Mutating an antibody against an ArsC family regulator

Our target is an ArsC family transcriptional regulator from Methanomicrobiales, or possibly one domain of it.

The target sequence: MKKILFVCTHNAGRSQIAEGYMNARYGNRFQAFSAGSEPVESINPYAVYTMAEIGIDIRDQRPKLIDDFDGIEMDLLITLCDSGTCPLFPWAKETIHQTFPDPSKITGTEEEIQAGVREIRDAITTWIDESFGKA

We start from this antibody Fv, numbered sequentially along each chain: VH: QVQLQQSGPELVKPGASVKISCKASGYTFADYSINWVKQRPGQGLEWIGRILEDFGFLNYSEKFKGKATLTADKSSSTAYMHLSSLTSVDSAVYFCARLFTVTKDSDNGAYWGQGTSVTVSS VL: DILLTQSPAILSVSPGERVSLSCRASQSIGKFLHWYQQRTNGSPRPLIKYGKTLMSGIPSRFSGSGSGTDFTLNINSVESEDIADYFCQQGANEPLTFGAGTKLELK

Predicted structure:
Amino acid sequence: MKKILFVCTHNAGRSQIAEGYMNARYGNRFQAFSAGSEPVESINPYAVYTMAEIGIDIRDQRPKLIDDFDGIEMDLLITLCDSGTCPLFPWAKETIHQTFPDPSKITGTEEEIQAGVREIRDAITTWIDESFGKA
Amino acid sequence: QVQLQQSGPELVKPGASVKISCKASGYTFADYSINWVKQRPGQGLEWIGRILEDFGFLNYSEKFKGKATLTADKSSSTAYMHLSSLTSVDSAVYFCARLFTVTKDSDNGAYWGQGTSVTVSS
Amino acid sequence: DILLTQSPAILSVSPGERVSLSCRASQSIGKFLHWYQQRTNGSPRPLIKYGKTLMSGIPSRFSGSGSGTDFTLNINSVESEDIADYFCQQGANEPLTFGAGTKLELK
Repeated sequence: MKKILFVCTHNAGRSQIAEGYMNARYGNRFQAFSAGSEPVESINPYAVYTMAEIGIDIRDQRPKLIDDFDGIEMDLLITLCDSGTCPLFPWAKETIHQTFPDPSKITGTEEEIQAGVREIRDAITTWIDESFGKA
Repeated sequence: QVQLQQSGPELVKPGASVKISCKASGYTFADYSINWVKQRPGQGLEWIGRILEDFGFLNYSEKFKGKATLTADKSSSTAYMHLSSLTSVDSAVYFCARLFTVTKDSDNGAYWGQGTSVTVSS
Repeated sequence: DILLTQSPAILSVSPGERVSLSCRASQSIGKFLHWYQQRTNGSPRPLIKYGKTLMSGIPSRFSGSGSGTDFTLNINSVESEDIADYFCQQGANEPLTFGAGTKLELK
């Protein structure tokens, strides 16, 4: 079972979506985790909502500090942070950098925020499927 | 010591296909990505895509989707790039490379093959 | 796609001079910039990783600085063996991209 660590800045949106999707759709091949360099207290509720729209329950996932993974070898690190904010994690064999927009920066009405976060969820899940699903 | 050894030069006609090989030694092949890069004469470098064999990971630059197909054979530690429907703009030197990864250990490099020249002439 | 703009395109120098080569990114790439040397008919040779970390076996006259969008490769005292093309490469986002290069030549 290959271990994948997804990292974004806050570990509230992007990396939680990626962790949940990878485990739900590819859990027979991979064990996914997520962390942040500056984790917040709680998961982004719009990430929870938009993942539920595709049948994936991430309510039990929580923000974690990347340092909690010190000394734990990962087969692959995937950073989703904005450029320049991603920490180096020396315990991974290989690193992939793939930036996605930060869902916490979406503003507007409830409907507008949901739509924007849905677009980010779709971008992340599509990228995972294209990169790992079709080989 | 890490080495990437590529197959030799190709001279082909328009419309043909080529398959370039890249044999890795000196490290565990399946643990690291192999990237492919195009360099036209007197021009810069263009990233084509990468393959990480153990994860079934493939990613291509949009420009090269449909042109390049990346595969690998873990048992021979060899990566391959297939280029289809060649035209004059495909004439270039093609490199395979293992690019920088972050580790605490002494495996601290980016490693490039010697390049494979592909010439498409009528 | 992240555009890397290198300047100057050609730099003519005398041996012993200090030179600075510029690489600018179209958006912040943090420290995810690498420098390569490529001699005629050769493969890229890594010089600097992550903006400023000198690769093993590279002479100490080479150094790198910068982060975000503006990066510099310095050669403190140019030697004849340094005549080559120099490329920057960003690793922050796919597609990975390269600068067009700076050709270093002797006067």

The site on the target includes a hydrophobic patch around Ile4, Phe30, Leu76 and Phe132. Nearby, a loop carrying Leu88, Pro90 and Lys93 leads into a strand that runs from Glu94 to Gln98.

Every structure and outcome you will meet comes from prediction, with nothing measured at the bench. We compare each candidate with the reference, meaning the best design so far.

1. We begin with heavy-chain S33R, in CDR-H1, where the serine hydrogen-bonds to the target's Glu94. The modelled interaction gets much weaker, and we keep the starting design. No reliable pose emerges, so we have no new contacts to inspect. Arginine could in principle pair with glutamate, but it is probably too large for this spot.

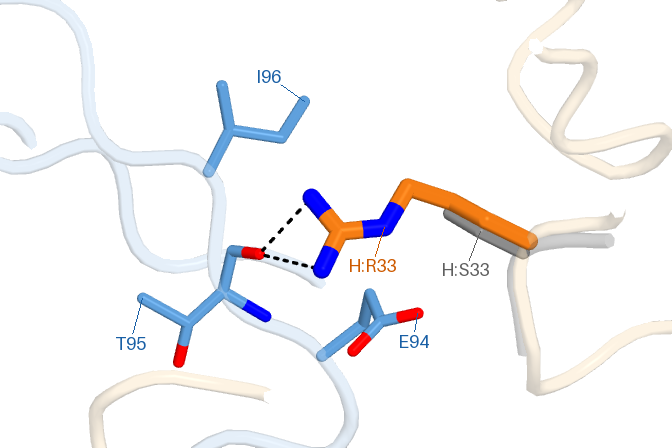
Heavy-chain S33R near Glu94, Thr95 and Ile96, with the old side chain gray, the new one orange and the target's residues blue. Dashes in these pictures mark polar contacts in a single prediction; the discussion ignores those that don't recur across predictions.

2. Heavy-chain V102E changes a CDR-H3 valine that rests against the target's Leu88. This candidate is predicted to bind better and becomes the reference. The glutamate keeps the Leu88 contact and adds hydrogen bonds to Thr95 and His97. Elsewhere, heavy-chain Arg50 gains a salt bridge to the target's Glu94, and heavy-chain Leu52 packs against that same residue. A longer, polar side chain seems to reach partners on the strand that valine cannot.

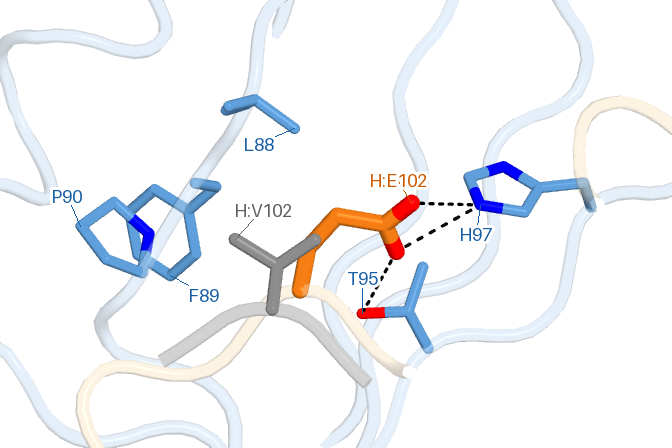
Heavy-chain V102E with the target's Leu88, Pro90, Thr95 and His97.

3. Now take heavy-chain L58I, in CDR-H2, where the leucine's backbone hydrogen-bonds to the backbone of the target's Ser131. The prediction is essentially unchanged, so the reference stays. Isoleucine makes the same bond, as we might expect when the contact does not involve the side chain.

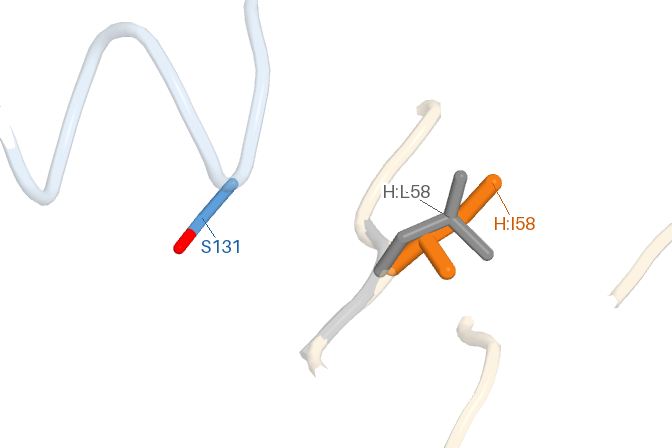
Heavy-chain L58I beside the target's Ser131.

4. Light-chain G30Q replaces a CDR-L1 glycine that only grazes the target's Gly84. It underperforms in silico, and we set it aside. The glutamine packs against Ser83 and Gly84, and some contacts appear elsewhere. However, heavy-chain Arg50 and Leu52 lose the target's Glu94, and heavy-chain Lys104 loses a backbone bond to Pro90. Making room for a side chain may shift how the antibody sits.

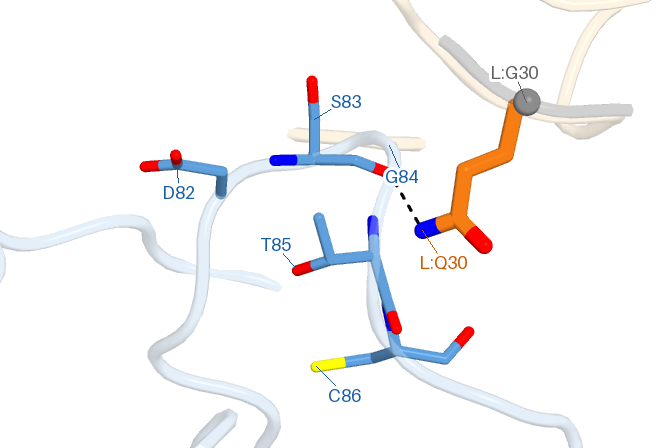
Light-chain G30Q beside the target's loop from Asp82 to Cys86.

5. In heavy-chain D31T, we replace a CDR-H1 aspartate that forms a salt bridge with the target's Lys93. Predicted binding stays about level, and the reference holds. The threonine gives up the bridge and just brushes Glu94. Apparently the aspartate's charge pair contributes little, which is common when such pairs are exposed to water.

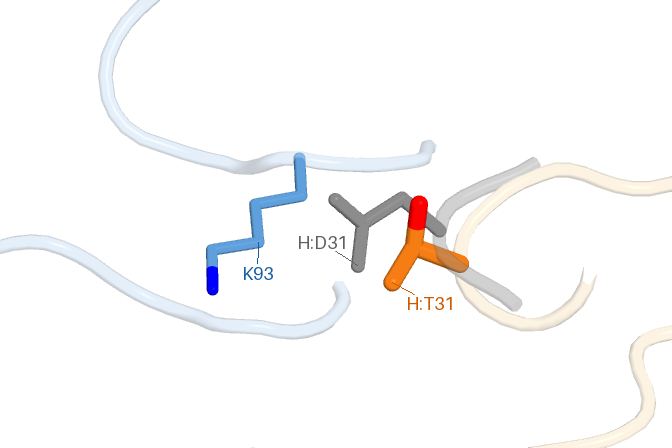
Heavy-chain D31T near the target's Lys93.

6. Heavy-chain G56Q alters a CDR-H2 glycine in faint contact with the target's Arg29, Ser131 and Phe132. We see no real change in silico, so the mutation is not kept. The glutamine does hydrogen-bond to Arg29, but that bond may only repay the cost of fixing a flexible side chain in place.

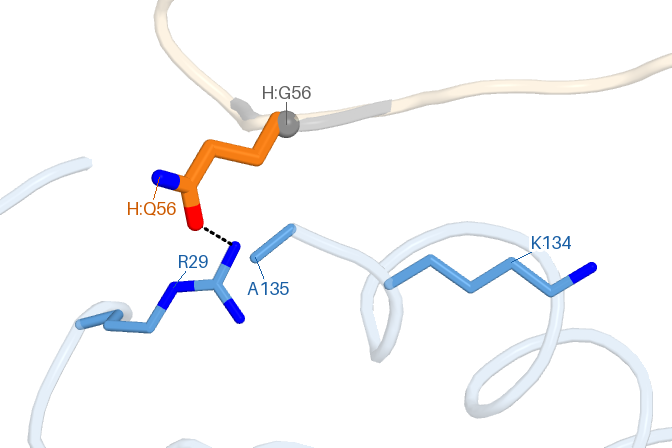
Heavy-chain G56Q with the target's Arg29, Lys134 and Ala135.

7. Next comes heavy-chain L52Y, at a CDR-H2 leucine lying against the target's Leu76 and Glu94. The result is a predicted loss, and the leucine stays. Tyrosine touches the same residues, while heavy-chain Thr101 loses its hydrogen bond to Glu94. The bulkier ring plausibly disturbs the arrangement around that glutamate.

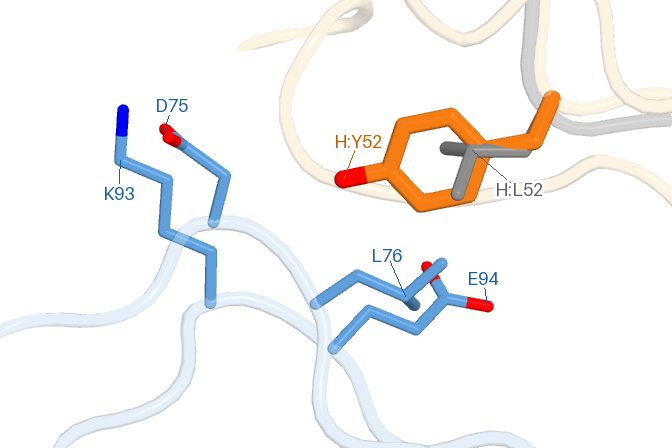
Heavy-chain L52Y with the target's Asp75, Leu76, Lys93 and Glu94.

8. With light-chain G30K, we return to the glycine that skims the target's Gly84. This candidate is predicted to bind worse and is dropped. The lysine packs on Gly84 and hydrogen-bonds to the backbone of Cys86, but light-chain Phe32 loses its own Gly84 contact. Glutamine and lysine both add contacts here and both fall short, suggesting that this position needs glycine's small size or backbone freedom.

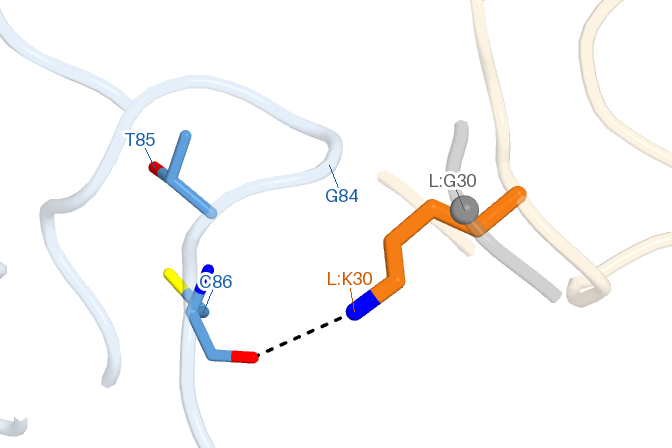
Light-chain G30K with the target's Gly84, Thr85 and Cys86.

9. Heavy-chain T103I changes a CDR-H3 threonine that hydrogen-bonds to the backbone of the target's Ala92. It underperforms badly in silico, leaving the reference in place. Isoleucine lies against Lys93 and Glu94, but has no hydroxyl to make that bond. Heavy-chain Arg50 also loses its bridge to Glu94, and heavy-chain Thr101 its bond to the backbone of Thr95. The threonine probably anchors CDR-H3 on this polar stretch.

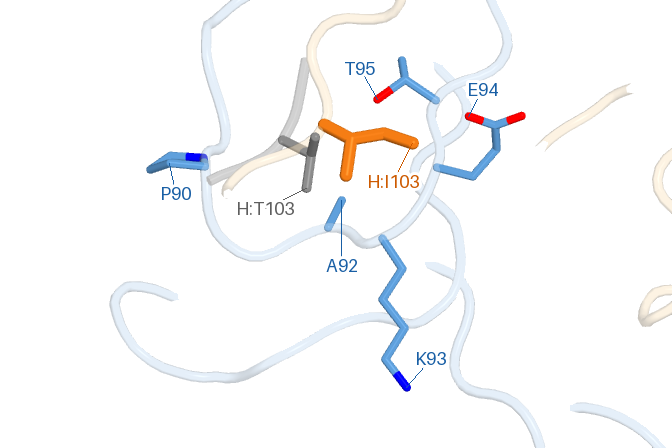
Heavy-chain T103I with the target's Pro90, Ala92, Lys93, Glu94 and Thr95.

10. Consider heavy-chain F55W. This CDR-H2 phenylalanine nestles among the target's Lys2, Ile4, Phe30, Asp75, Leu76 and Phe132. The predicted loss is large, so we keep phenylalanine. Tryptophan retains most of those neighbours but loses Phe132. Heavy-chain Asp54 stops packing on Lys2, and heavy-chain Arg50 and Thr101 let go of Glu94. I would infer a snug pocket, where a larger ring pushes the surrounding loops out of place.

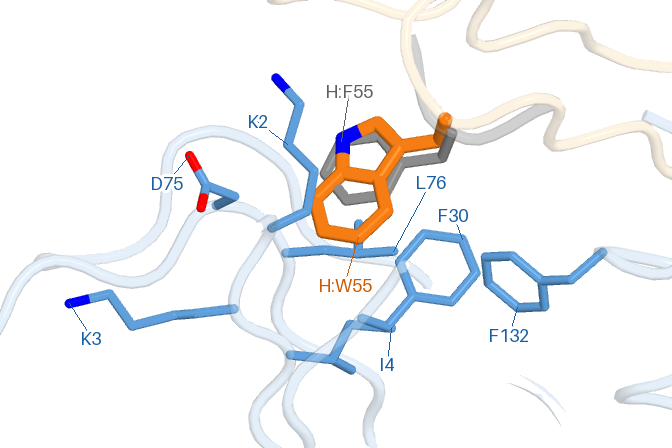
Heavy-chain F55W among the target's Lys2, Ile4, Phe30, Asp75, Leu76 and Phe132.

11. Heavy-chain Y32F removes the hydroxyl from a CDR-H1 tyrosine that sits loosely by the target's Lys93 and Glu94. The modelled interaction holds steady, and the reference is unchanged. Phenylalanine is just as peripheral, so the hydroxyl seems to do little. Notice that heavy-chain Arg50 loses its bridge to Glu94 here too, so that loss alone need not explain a weaker prediction.

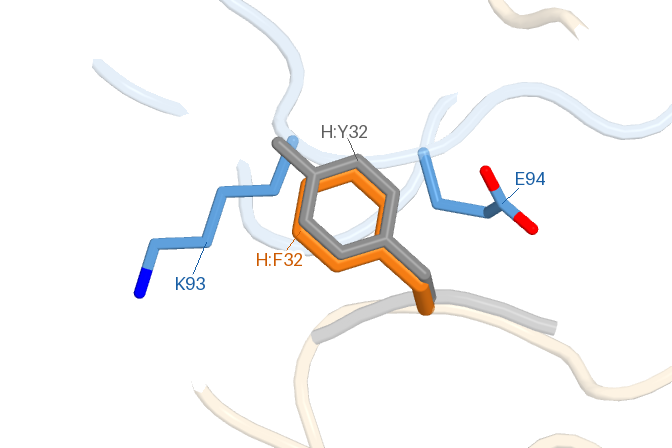
Heavy-chain Y32F near the target's Lys93 and Glu94.

12. Heavy-chain D31E lengthens the aspartate paired with the target's Lys93. It outperforms the reference in silico and takes its place, joining V102E. The glutamate keeps the salt bridge and also packs along the lysine, although heavy-chain Thr101 loses its bond to Glu94. Since threonine did about as well as aspartate, the benefit probably comes from extra reach and packing more than from charge alone.

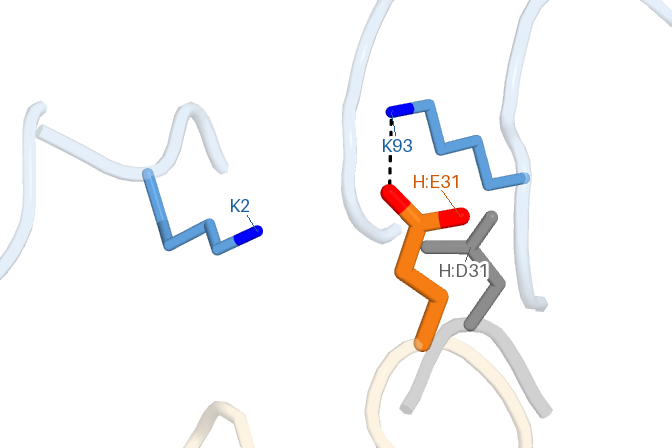
Heavy-chain D31E with the target's Lys2 and Lys93.

13. Heavy-chain Y32R revisits the tyrosine that makes only glancing contact with the target's Lys93 and Glu94. We get a predicted gain, and this becomes the reference. The arginine hydrogen-bonds to the backbone of Lys93, packs against Glu94 and forms a salt bridge with it. Heavy-chain Ser33 also regains a backbone bond to Glu94. A flexible, positive side chain appears to engage groups that neither aromatic ring could use.

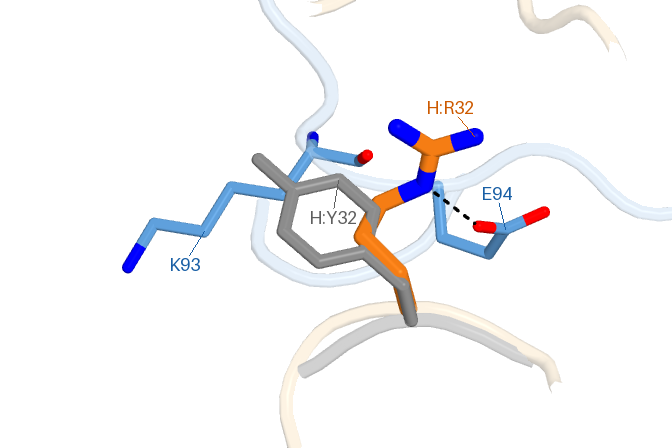
Heavy-chain Y32R with the target's Lys93 and Glu94.

14. Heavy-chain E102R reverses the charge of the glutamate that touches the target's Leu88 and bonds to Thr95 and His97. Predicted binding is much the same, so glutamate stays. Arginine still meets Leu88, bonds to His97 and makes a backbone bond to Thr95. Heavy-chain Arg50 and Thr101 gain hydrogen bonds, while heavy-chain Arg32 and light-chain Phe32 each give up a contact. Length and hydrogen bonding seem to matter more here than the sign of the charge.

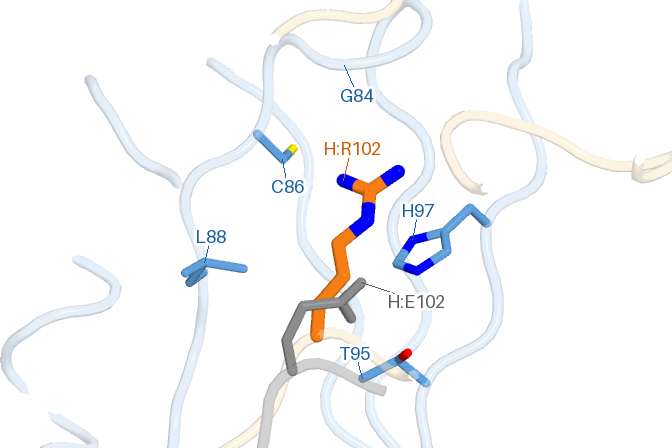
Heavy-chain E102R with the target's Gly84, Cys86, Leu88, Thr95 and His97.

The best design overall carries heavy-chain D31E+Y32R+V102E. It is predicted to bind far better than the start, and its interface is modelled with confidence.

Its sequence: VH: QVQLQQSGPELVKPGASVKISCKASGYTFAERSINWVKQRPGQGLEWIGRILEDFGFLNYSEKFKGKATLTADKSSSTAYMHLSSLTSVDSAVYFCARLFTETKDSDNGAYWGQGTSVTVSS VL: DILLTQSPAILSVSPGERVSLSCRASQSIGKFLHWYQQRTNGSPRPLIKYGKTLMSGIPSRFSGSGSGTDFTLNINSVESEDIADYFCQQGANEPLTFGAGTKLELK

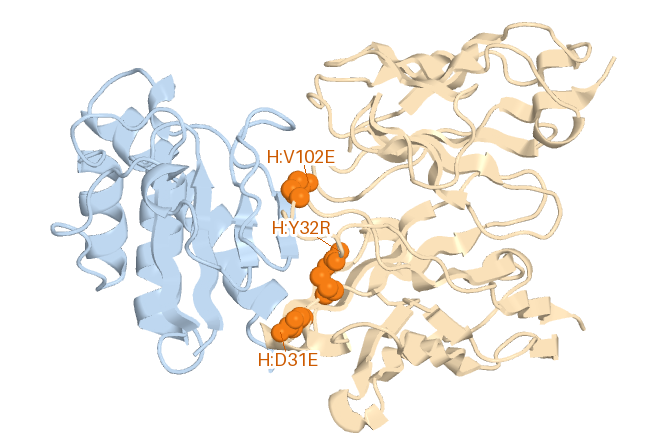
The whole final complex, with the target pale blue, the binder pale orange and the side chains that differ from the start as orange spheres.

So what does this target want? On its hydrophobic patch, the predictions favor phenylalanine at heavy-chain 55 and leucine at heavy-chain 52. Heavy-chain Phe57 packs nearby against the target's Ile96, Trp127 and Phe132, though no candidate tests it.

Along the target's stretch from Ala92 to His97, they favor polar side chains of suitable length. In the heavy chain, that means glutamate at 31 for Lys93, arginine at 32 and a small serine at 33 for Glu94, glutamate or arginine at 102 for Thr95 and His97, and threonine at 103 for the backbone of Ala92.

They disfavor larger rings at heavy-chain 52 and 55, arginine at heavy-chain 33, isoleucine at heavy-chain 103, and long side chains in place of light-chain Gly30. An added contact is expected to help only when the rest of the interface can accommodate it.